# Reading a nanobody interface, mutant by mutant

The surface this nanobody covers, on a transcriptional regulator from Actinomycetes, consists of a helix, a neighbouring strand and a few residues around them. Every structure and outcome here is computed, with effects judged from predicted interfaces and nothing measured in a laboratory.

Target: MEPDQPSYISYEEFGRRFLEYAVSEQRIAEAFGELTGAAFDFGPIGVGPGRLAKVTAQVELGRPRILRYVDAFISFELTIPLHVDLVVDLAVDRSRFRVDGTVHLHLTARTADPLRVIIDIAEPRPADVRVNVASATKRGQLLRVLASVDHEIRRFVARYIAEEIRKPEIAAVRNIDVATRLDAAWKL

Starting nanobody: EVQLLESGGGLVQPGGSLRLSCAASGFTFSSSYMSWVRQAPGKGPEWVSGIRGSTGKTYYADSVKGRFTISRDNSKNTLYLQMNSLRAEDTAVYYCAREIIDYKVIIIDYRGQGTLVTVSS

Computed backbone of the complex, before any changes:
Amino acid sequence: MEPDQPSYISYEEFGRRFLEYAVSEQRIAEAFGELTGAAFDFGPIGVGPGRLAKVTAQVELGRPRILRYVDAFISFELTIPLHVDLVVDLAVDRSRFRVDGTVHLHLTARTADPLRVIIDIAEPRPADVRVNVASATKRGQLLRVLASVDHEIRRFVARYIAEEIRKPEIAAVRNIDVATRLDAAWKL
Amino acid sequence: EVQLLESGGGLVQPGGSLRLSCAASGFTFSSSYMSWVRQAPGKGPEWVSGIRGSTGKTYYADSVKGRFTISRDNSKNTLYLQMNSLRAEDTAVYYCAREIIDYKVIIIDYRGQGTLVTVSS
């Protein structure tokens, strides 16, 4: 390629490259990196006969893995490590467990009139939280206790992430008004 | 320029094995964190396995633990994925990737053509 001549491209190719630049891994990383190290508590809740078993959990999020791909759309698969420290209190016994899992998010870049880039973030459901807290033990009584709260923990984590993606830091990524930003940049 | 060239894909029966290779150039391979990514037809990409450059420590997605083994040969700038006990759901294009890590995120940088693995009876 000759460095002293421009390599001309079509309007269509320019537009595609512009979108790839505007919706880069780095910009997604800036928004979603704020989740790294977030920690929050679940419970205590009473479960089992007479609600005599008490379950609490401490949840921590790790570094998101960001996979970009381009097919019909520019899309991202985000995988966020999930660390759950559980305490099950059975009156005469207290057991601690650590379980690891992941939260999965799918992002799709769309274009809209007038010159907007919209990042459609699929709202996480409990199914997008892949963890099996019951797998922490083979003890039948503890297994049933942990199984009884598994879905509630996944719902809680999904709700926490859904709230985080509504905050300004991430919401700003979801709707980019390109026309307004171009106006500000091209004021000569 | 970073180049990643995957090879070793093919057609295999369920329960079979394949070994994938990735020739890397354009960066310091021996210090880089490397991974494998796969993409099944009609689905988004999935991170499969990773390996650290300095320690050689390995990591696996739950879907492949115990069946797949990632390895590297720093003298040949080559990344490997040994795939055993293959299943139909392992059918995908497999990509070699470089991990770009900062304190908040891990960006998976893959750019080769990939190598197709088809698991079918």

Numbering runs sequentially along each chain, with no antibody scheme. The target's helix offers residues from E25 to E34, while R63 and P64 lead into the strand from R65 to Y69. The binder's third hypervariable loop, CDR3, lies along that strand, and its framework residues V37, P45 and W47 rest against the target close by.

All mutations are in the binder. Each mutant is built from and compared with the reference, the best design so far, which is initially the starting nanobody.

## 1. E99Y and I108W

In CDR3, E99 has no steady target contact, while I108 lies against target R65 and L67 and hydrogen-bonds to I66, backbone to backbone. After E99Y and I108W, is the binder predicted to attach better?

No, far less well. The mutant cannot be placed with confidence. Tryptophan may be too bulky beside the strand, although either mutation could be responsible.

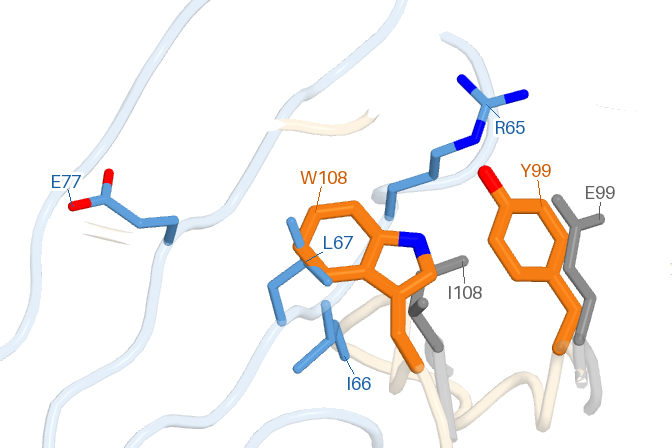
E99Y and I108W are laid onto the reference pose, with old side chains gray, new ones orange, and target R65, I66, L67 and E77 blue. These views use one predicted model apiece and draw its polar contacts as dashes; the discussion ignores those that don't recur across predictions.

## 2. K104Y and V105L

Also in CDR3, K104 touches target G33, forms a salt bridge with E34 and makes a backbone hydrogen bond to T36. Its neighbour V105 rests on target A29 and I66. Do K104Y and V105L give the target a stronger predicted partner?

No, a much weaker one. No reliable pose emerges. Bulkier side chains may crowd the helix, but their effects cannot be separated.

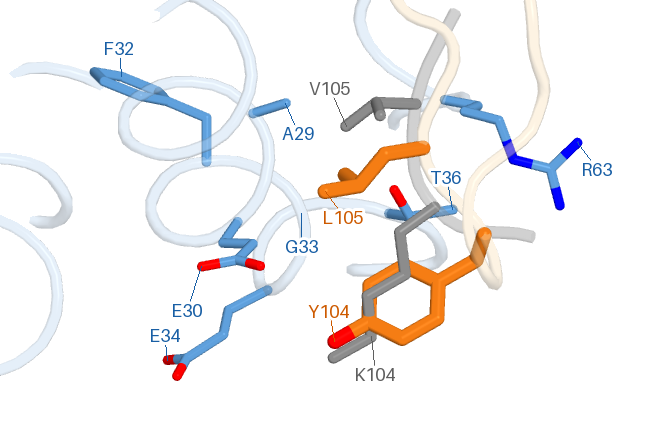
K104Y and V105L appear with target A29, E30, F32, G33, E34, T36 and R63.

## 3. K104E and I107E

Binder K104 pairs with target E34, and I107 in CDR3 sits against target E25 and I66. True or false: K104E with I107E strengthens predicted binding?

False; it gets far weaker. The complex is too uncertain for contacts to be read. Both mutations bring negative charge toward an acidic helix, so repulsion is a plausible cause.

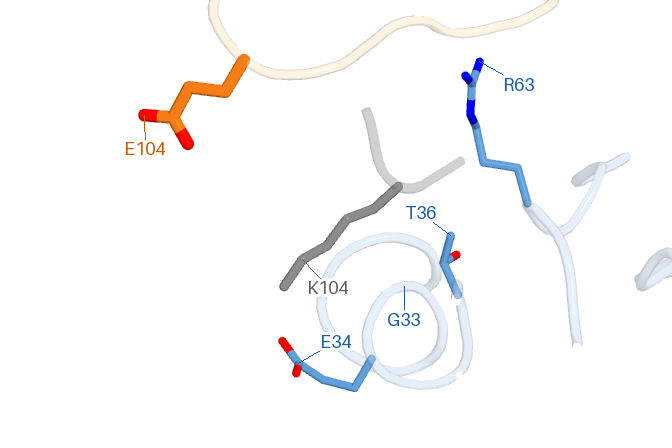
K104E is overlaid on the reference pose near target G33, E34, T36 and R63.

## 4. K104E and I107R

Take the same two residues, K104 beside target E34 and I107 beside target E25 and I66. After K104E and I107R, should we expect the binder to attach better?

No, it is predicted to attach far less well, again without a dependable pose. Arginine could in principle pair with target E25, but it does not rescue this mutant. The cost may lie in K104E, in losing a hydrophobic residue at 107, or in both.

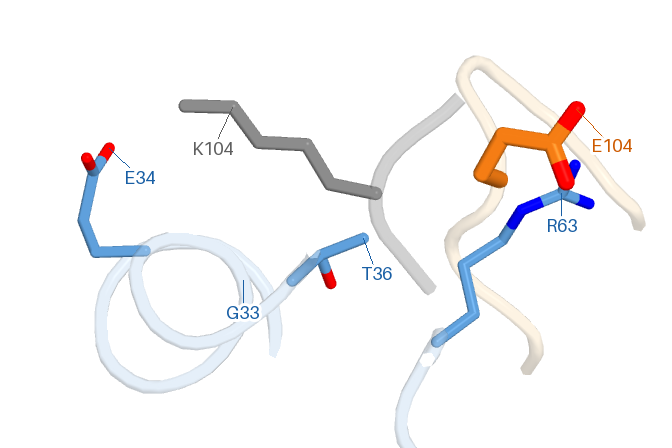
K104E from this mutant is laid onto the reference pose beside target G33, E34, T36 and R63.

## 5. I108Q

Binder I108 spans target R65 and L67. Does I108Q alone make a stronger partner in the prediction?

No, a far weaker one, with no trustworthy placement. Glutamine can make the same backbone hydrogen bonds, so the side chain probably matters. Isoleucine is hydrophobic and branched at its beta carbon, a shape that favors strands, whereas glutamine is polar and flexible.

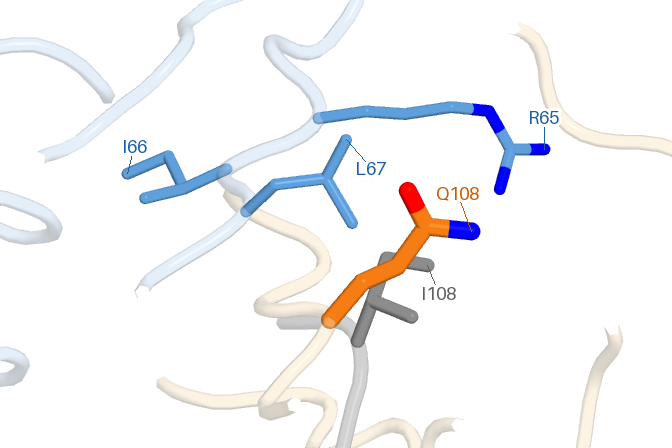
I108Q is shown with target R65, I66 and L67.

## 6. Y103H

Y103 in CDR3 only grazes target T36 and R63. True or false: Y103H strengthens modelled binding?

True, predicted binding improves, and Y103H is carried forward in the new reference. Histidine brushes the same two residues just as lightly, so the contacts do not explain the gain.

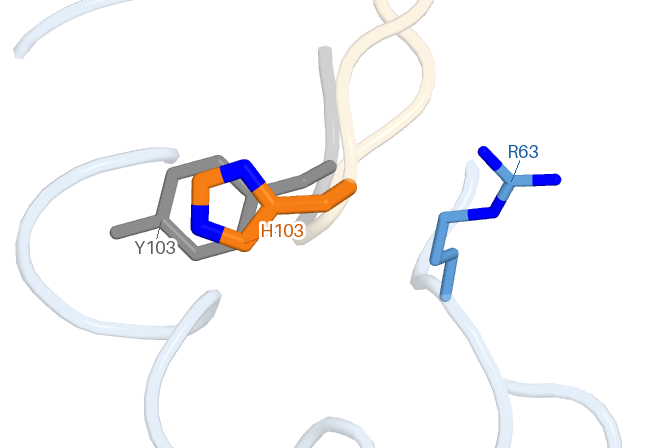
Y103H is shown beside target R63.

## 7. K104G and I108V

Binder K104 meets target G33, E34 and T36, while I108 holds the strand from R65 to L67. After K104G and I108V, is the binder predicted to attach better?

No, far less well. The pose shifts, neither new residue keeps a steady contact, and binder Y110 loses its hold on target L67 and R68. Glycine may loosen the loop, though this pair alone cannot assign the blame.

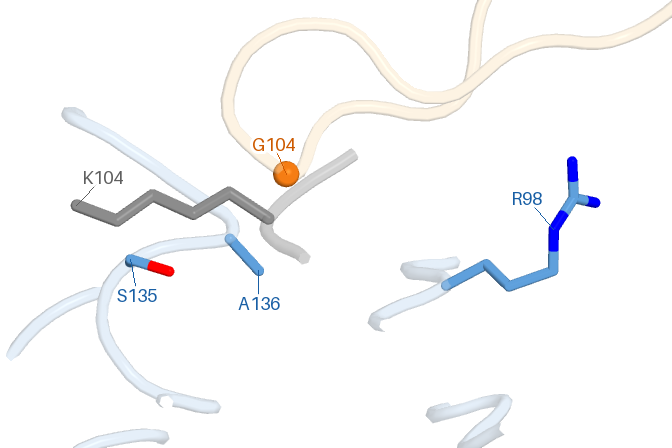
K104G is shown with the earlier binder laid onto the new pose, alongside target R98, S135 and A136.

## 8. I106S

In the reference, CDR3 residue I106 leans on target R63 and R65 and pairs its backbone with those of P64 and I66. Does I106S give the target a stronger predicted partner?

No, a weaker one. Serine keeps the backbone bonds and the contact with R65, but no longer reaches R63. It covers less surface and favors strand geometry less, which together may explain the decline.

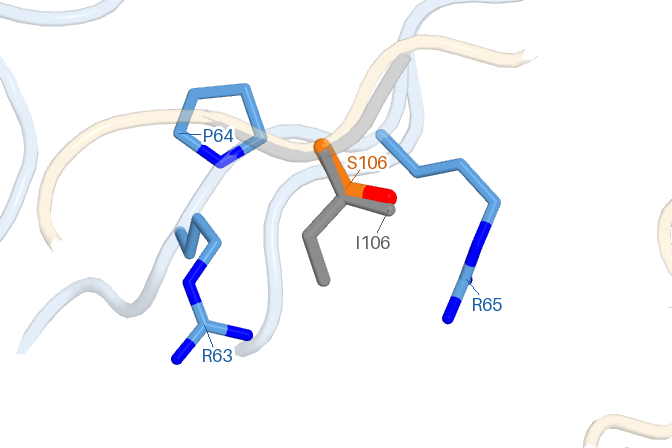
I106S appears with target R63, P64 and R65.

## 9. Y110M

Y110, at the end of CDR3, touches target L67 and hydrogen-bonds to the backbone of R68. True or false: Y110M strengthens computed binding?

False; it gets weaker. Methionine still touches L67 but has no hydroxyl group to offer R68. The missing hydrogen bond is the likely cost.

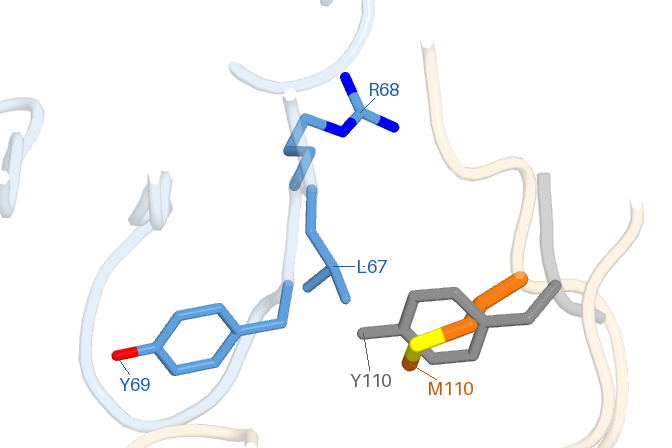
Y110M is shown with target L67, R68 and Y69.

## 10. K104E and V105E

Binder K104 forms its salt bridge with target E34, and V105 nestles against target A29 and I66. After K104E and V105E, does the modelled binder attach better?

No, far less well, and no convincing pose is found. Glutamate at 105 would put a charge against nonpolar residues, and glutamate at 104 would face another acid. Either could disrupt the interface.

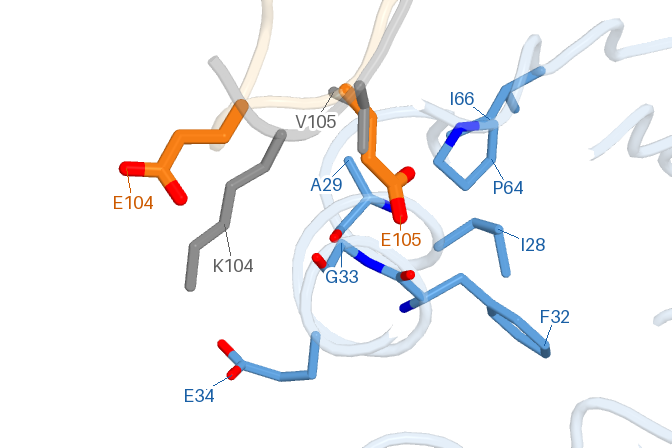
K104E and V105E are overlaid on the reference pose among target I28, A29, F32, G33, E34, P64 and I66.

## 11. I107V and Y110N

Binder I107 now rests on target E25 and A29, while Y110 engages L67 and R68. Are I107V and Y110N expected to make a stronger partner?

No, a much weaker one. Valine retains only E25, asparagine scarcely reaches L67 and R68, and binder W47 loses contact with target R65. Shortening both side chains probably loosens the fit against helix and strand together.

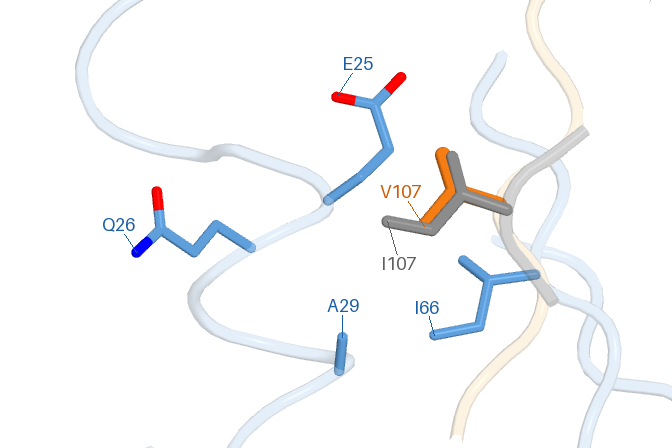
I107V appears with target E25, Q26, A29 and I66.

## 12. K104Q and I106Y

Binder K104 sits by target G33, E34 and T36, and I106 lies across R63 and R65. True or false: K104Q with I106Y strengthens predicted binding?

False; it gets far weaker, leaving the pose unresolved. A large ring at 106 might disturb the backbone pairing, but a contribution from K104Q cannot be excluded.

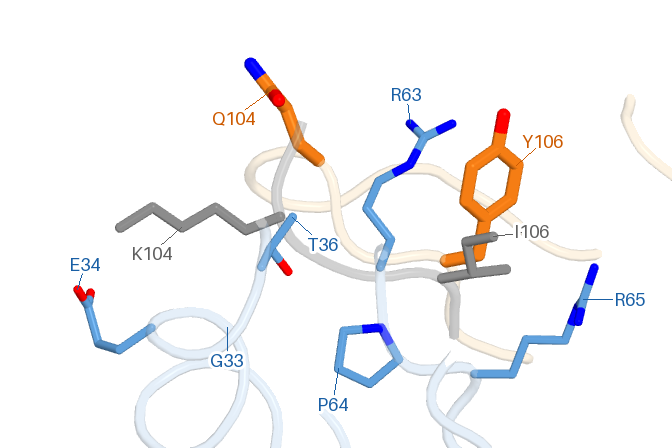
K104Q and I106Y are laid onto the reference pose with target G33, E34, T36, R63, P64 and R65.

## 13. I106R and I108N

Binder I106 and I108 flank target R65 and both bond to the backbone of I66. After I106R and I108N, is the binder predicted to attach better?

No, far less well. With no reliable pose, we can only infer that arginine is repelled by target R63 and R65, or that asparagine is a poor match for the hydrophobic L67.

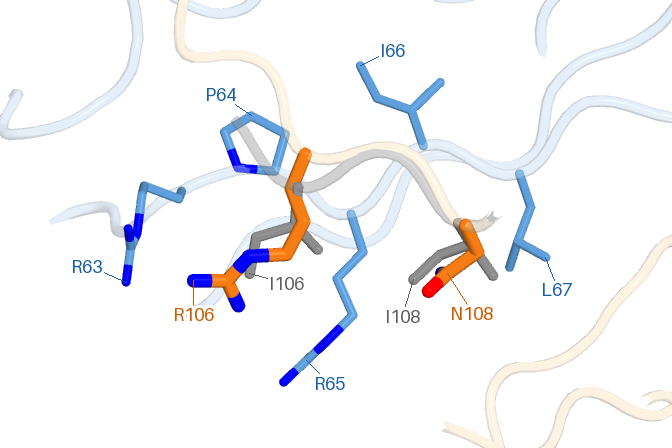
I106R and I108N are overlaid on the reference pose along target R63 to L67.

## 14. I106T and I108V

Binder I106 covers target R63 and R65, and I108 covers R65 and L67. Do I106T and I108V give the target a stronger predicted partner?

Yes, a stronger one, and both mutations enter the reference. Threonine keeps the backbone bonds but gives up the packing, valine keeps the contacts isoleucine made, and binder Y110 comes off target L67. Both new residues are beta-branched, which may preserve the strand, but the contacts do not account for an improvement. Since valine is accepted here, K104G becomes the likelier culprit in mutant 7.

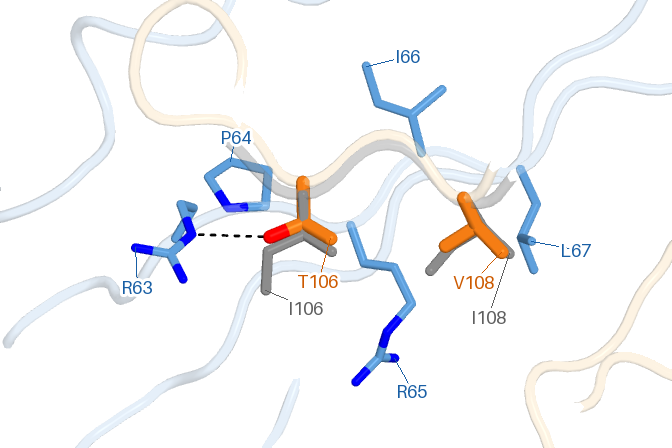
I106T and I108V are shown along target R63 to L67.

## 15. Y33D and T106I

Binder Y33, in CDR1, has no steady target contact, and T106 holds target P64 and I66 through its backbone alone. True or false: Y33D with T106I strengthens modelled binding?

True, predicted binding improves, and this mutant becomes the reference. The restored isoleucine again lies against target R63 and R65. Binder D33 makes no steady contact, but binder E99 gains a salt bridge with target R65. Renewed packing and a more negative surface facing the arginines could both help, so neither mutation can take sole credit.

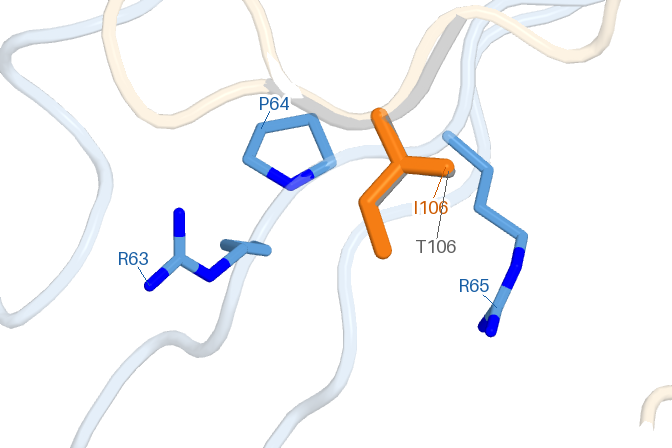
T106I appears with target R63, P64 and R65.

## 16. I101L and K104S

I101 in CDR3 touches target R63. Binder K104 now rests on target G33 and T36 and keeps its backbone bond to T36, without the earlier salt bridge. After I101L and K104S, is the binder predicted to attach better?

No, about as before, so the reference stands. Leucine still meets R63, and serine keeps T36 while losing G33. Binder D102 gains contact with target A29, while binder R52 comes close to the like-charged target R63. These changes may offset each other, and lysine's charge appears dispensable in this setting.

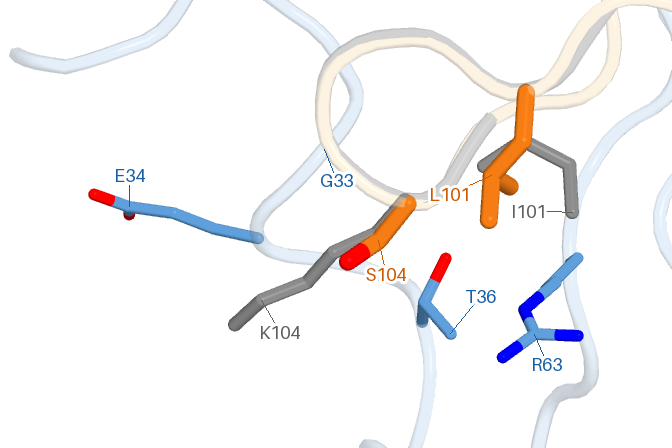
I101L and K104S are shown with target G33, E34, T36 and R63.

## What does this target want from a binder?

The best design overall is mutant 15, which differs from the start by Y33D, Y103H and I108V. It ranks far above the starting nanobody, and its interface is predicted with confidence.

Final nanobody: EVQLLESGGGLVQPGGSLRLSCAASGFTFSSSDMSWVRQAPGKGPEWVSGIRGSTGKTYYADSVKGRFTISRDNSKNTLYLQMNSLRAEDTAVYYCAREIIDHKVIIVDYRGQGTLVTVSS

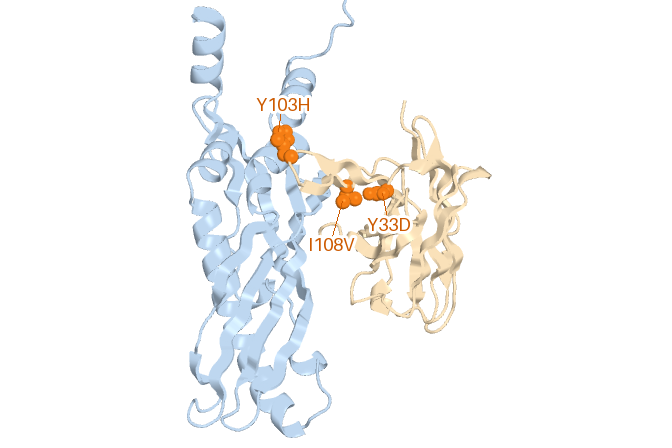
The final complex shows the target in pale blue and the binder in pale orange, with the side chains from Y33D, Y103H and I108V as orange spheres.

The predictions favor a CDR3 that pairs like a strand with target P64 and I66, through the backbone at binder positions 106 and 108. Beta-branched side chains suit both: isoleucine or valine at 108, and isoleucine at 106, where threonine is also accepted alongside V108.

Between and beside these, binder V105 and I107 present compact hydrophobic groups to the helix around target A29. Tyrosine at 110 supplies a hydrogen bond to the backbone of target R68. In the framework, V37 and P45 cover target L67 and W47 covers R65, which also pairs with binder E99.

Histidine is favored over tyrosine at 103 and touches target E30 in the final complex, though the reason for its advantage is unclear. Position 104 keeps its backbone bond to target T36 with either lysine or serine. Binder D33 is supported only in combination with T106I.

The predictions disfavor serine at 106, glutamine at 108 and methionine at 110, each tested alone. With less certainty, because the mutations come in pairs, they also argue against acids facing the acidic helix, glycine at 104, and bulky or charged side chains from 105 to 108.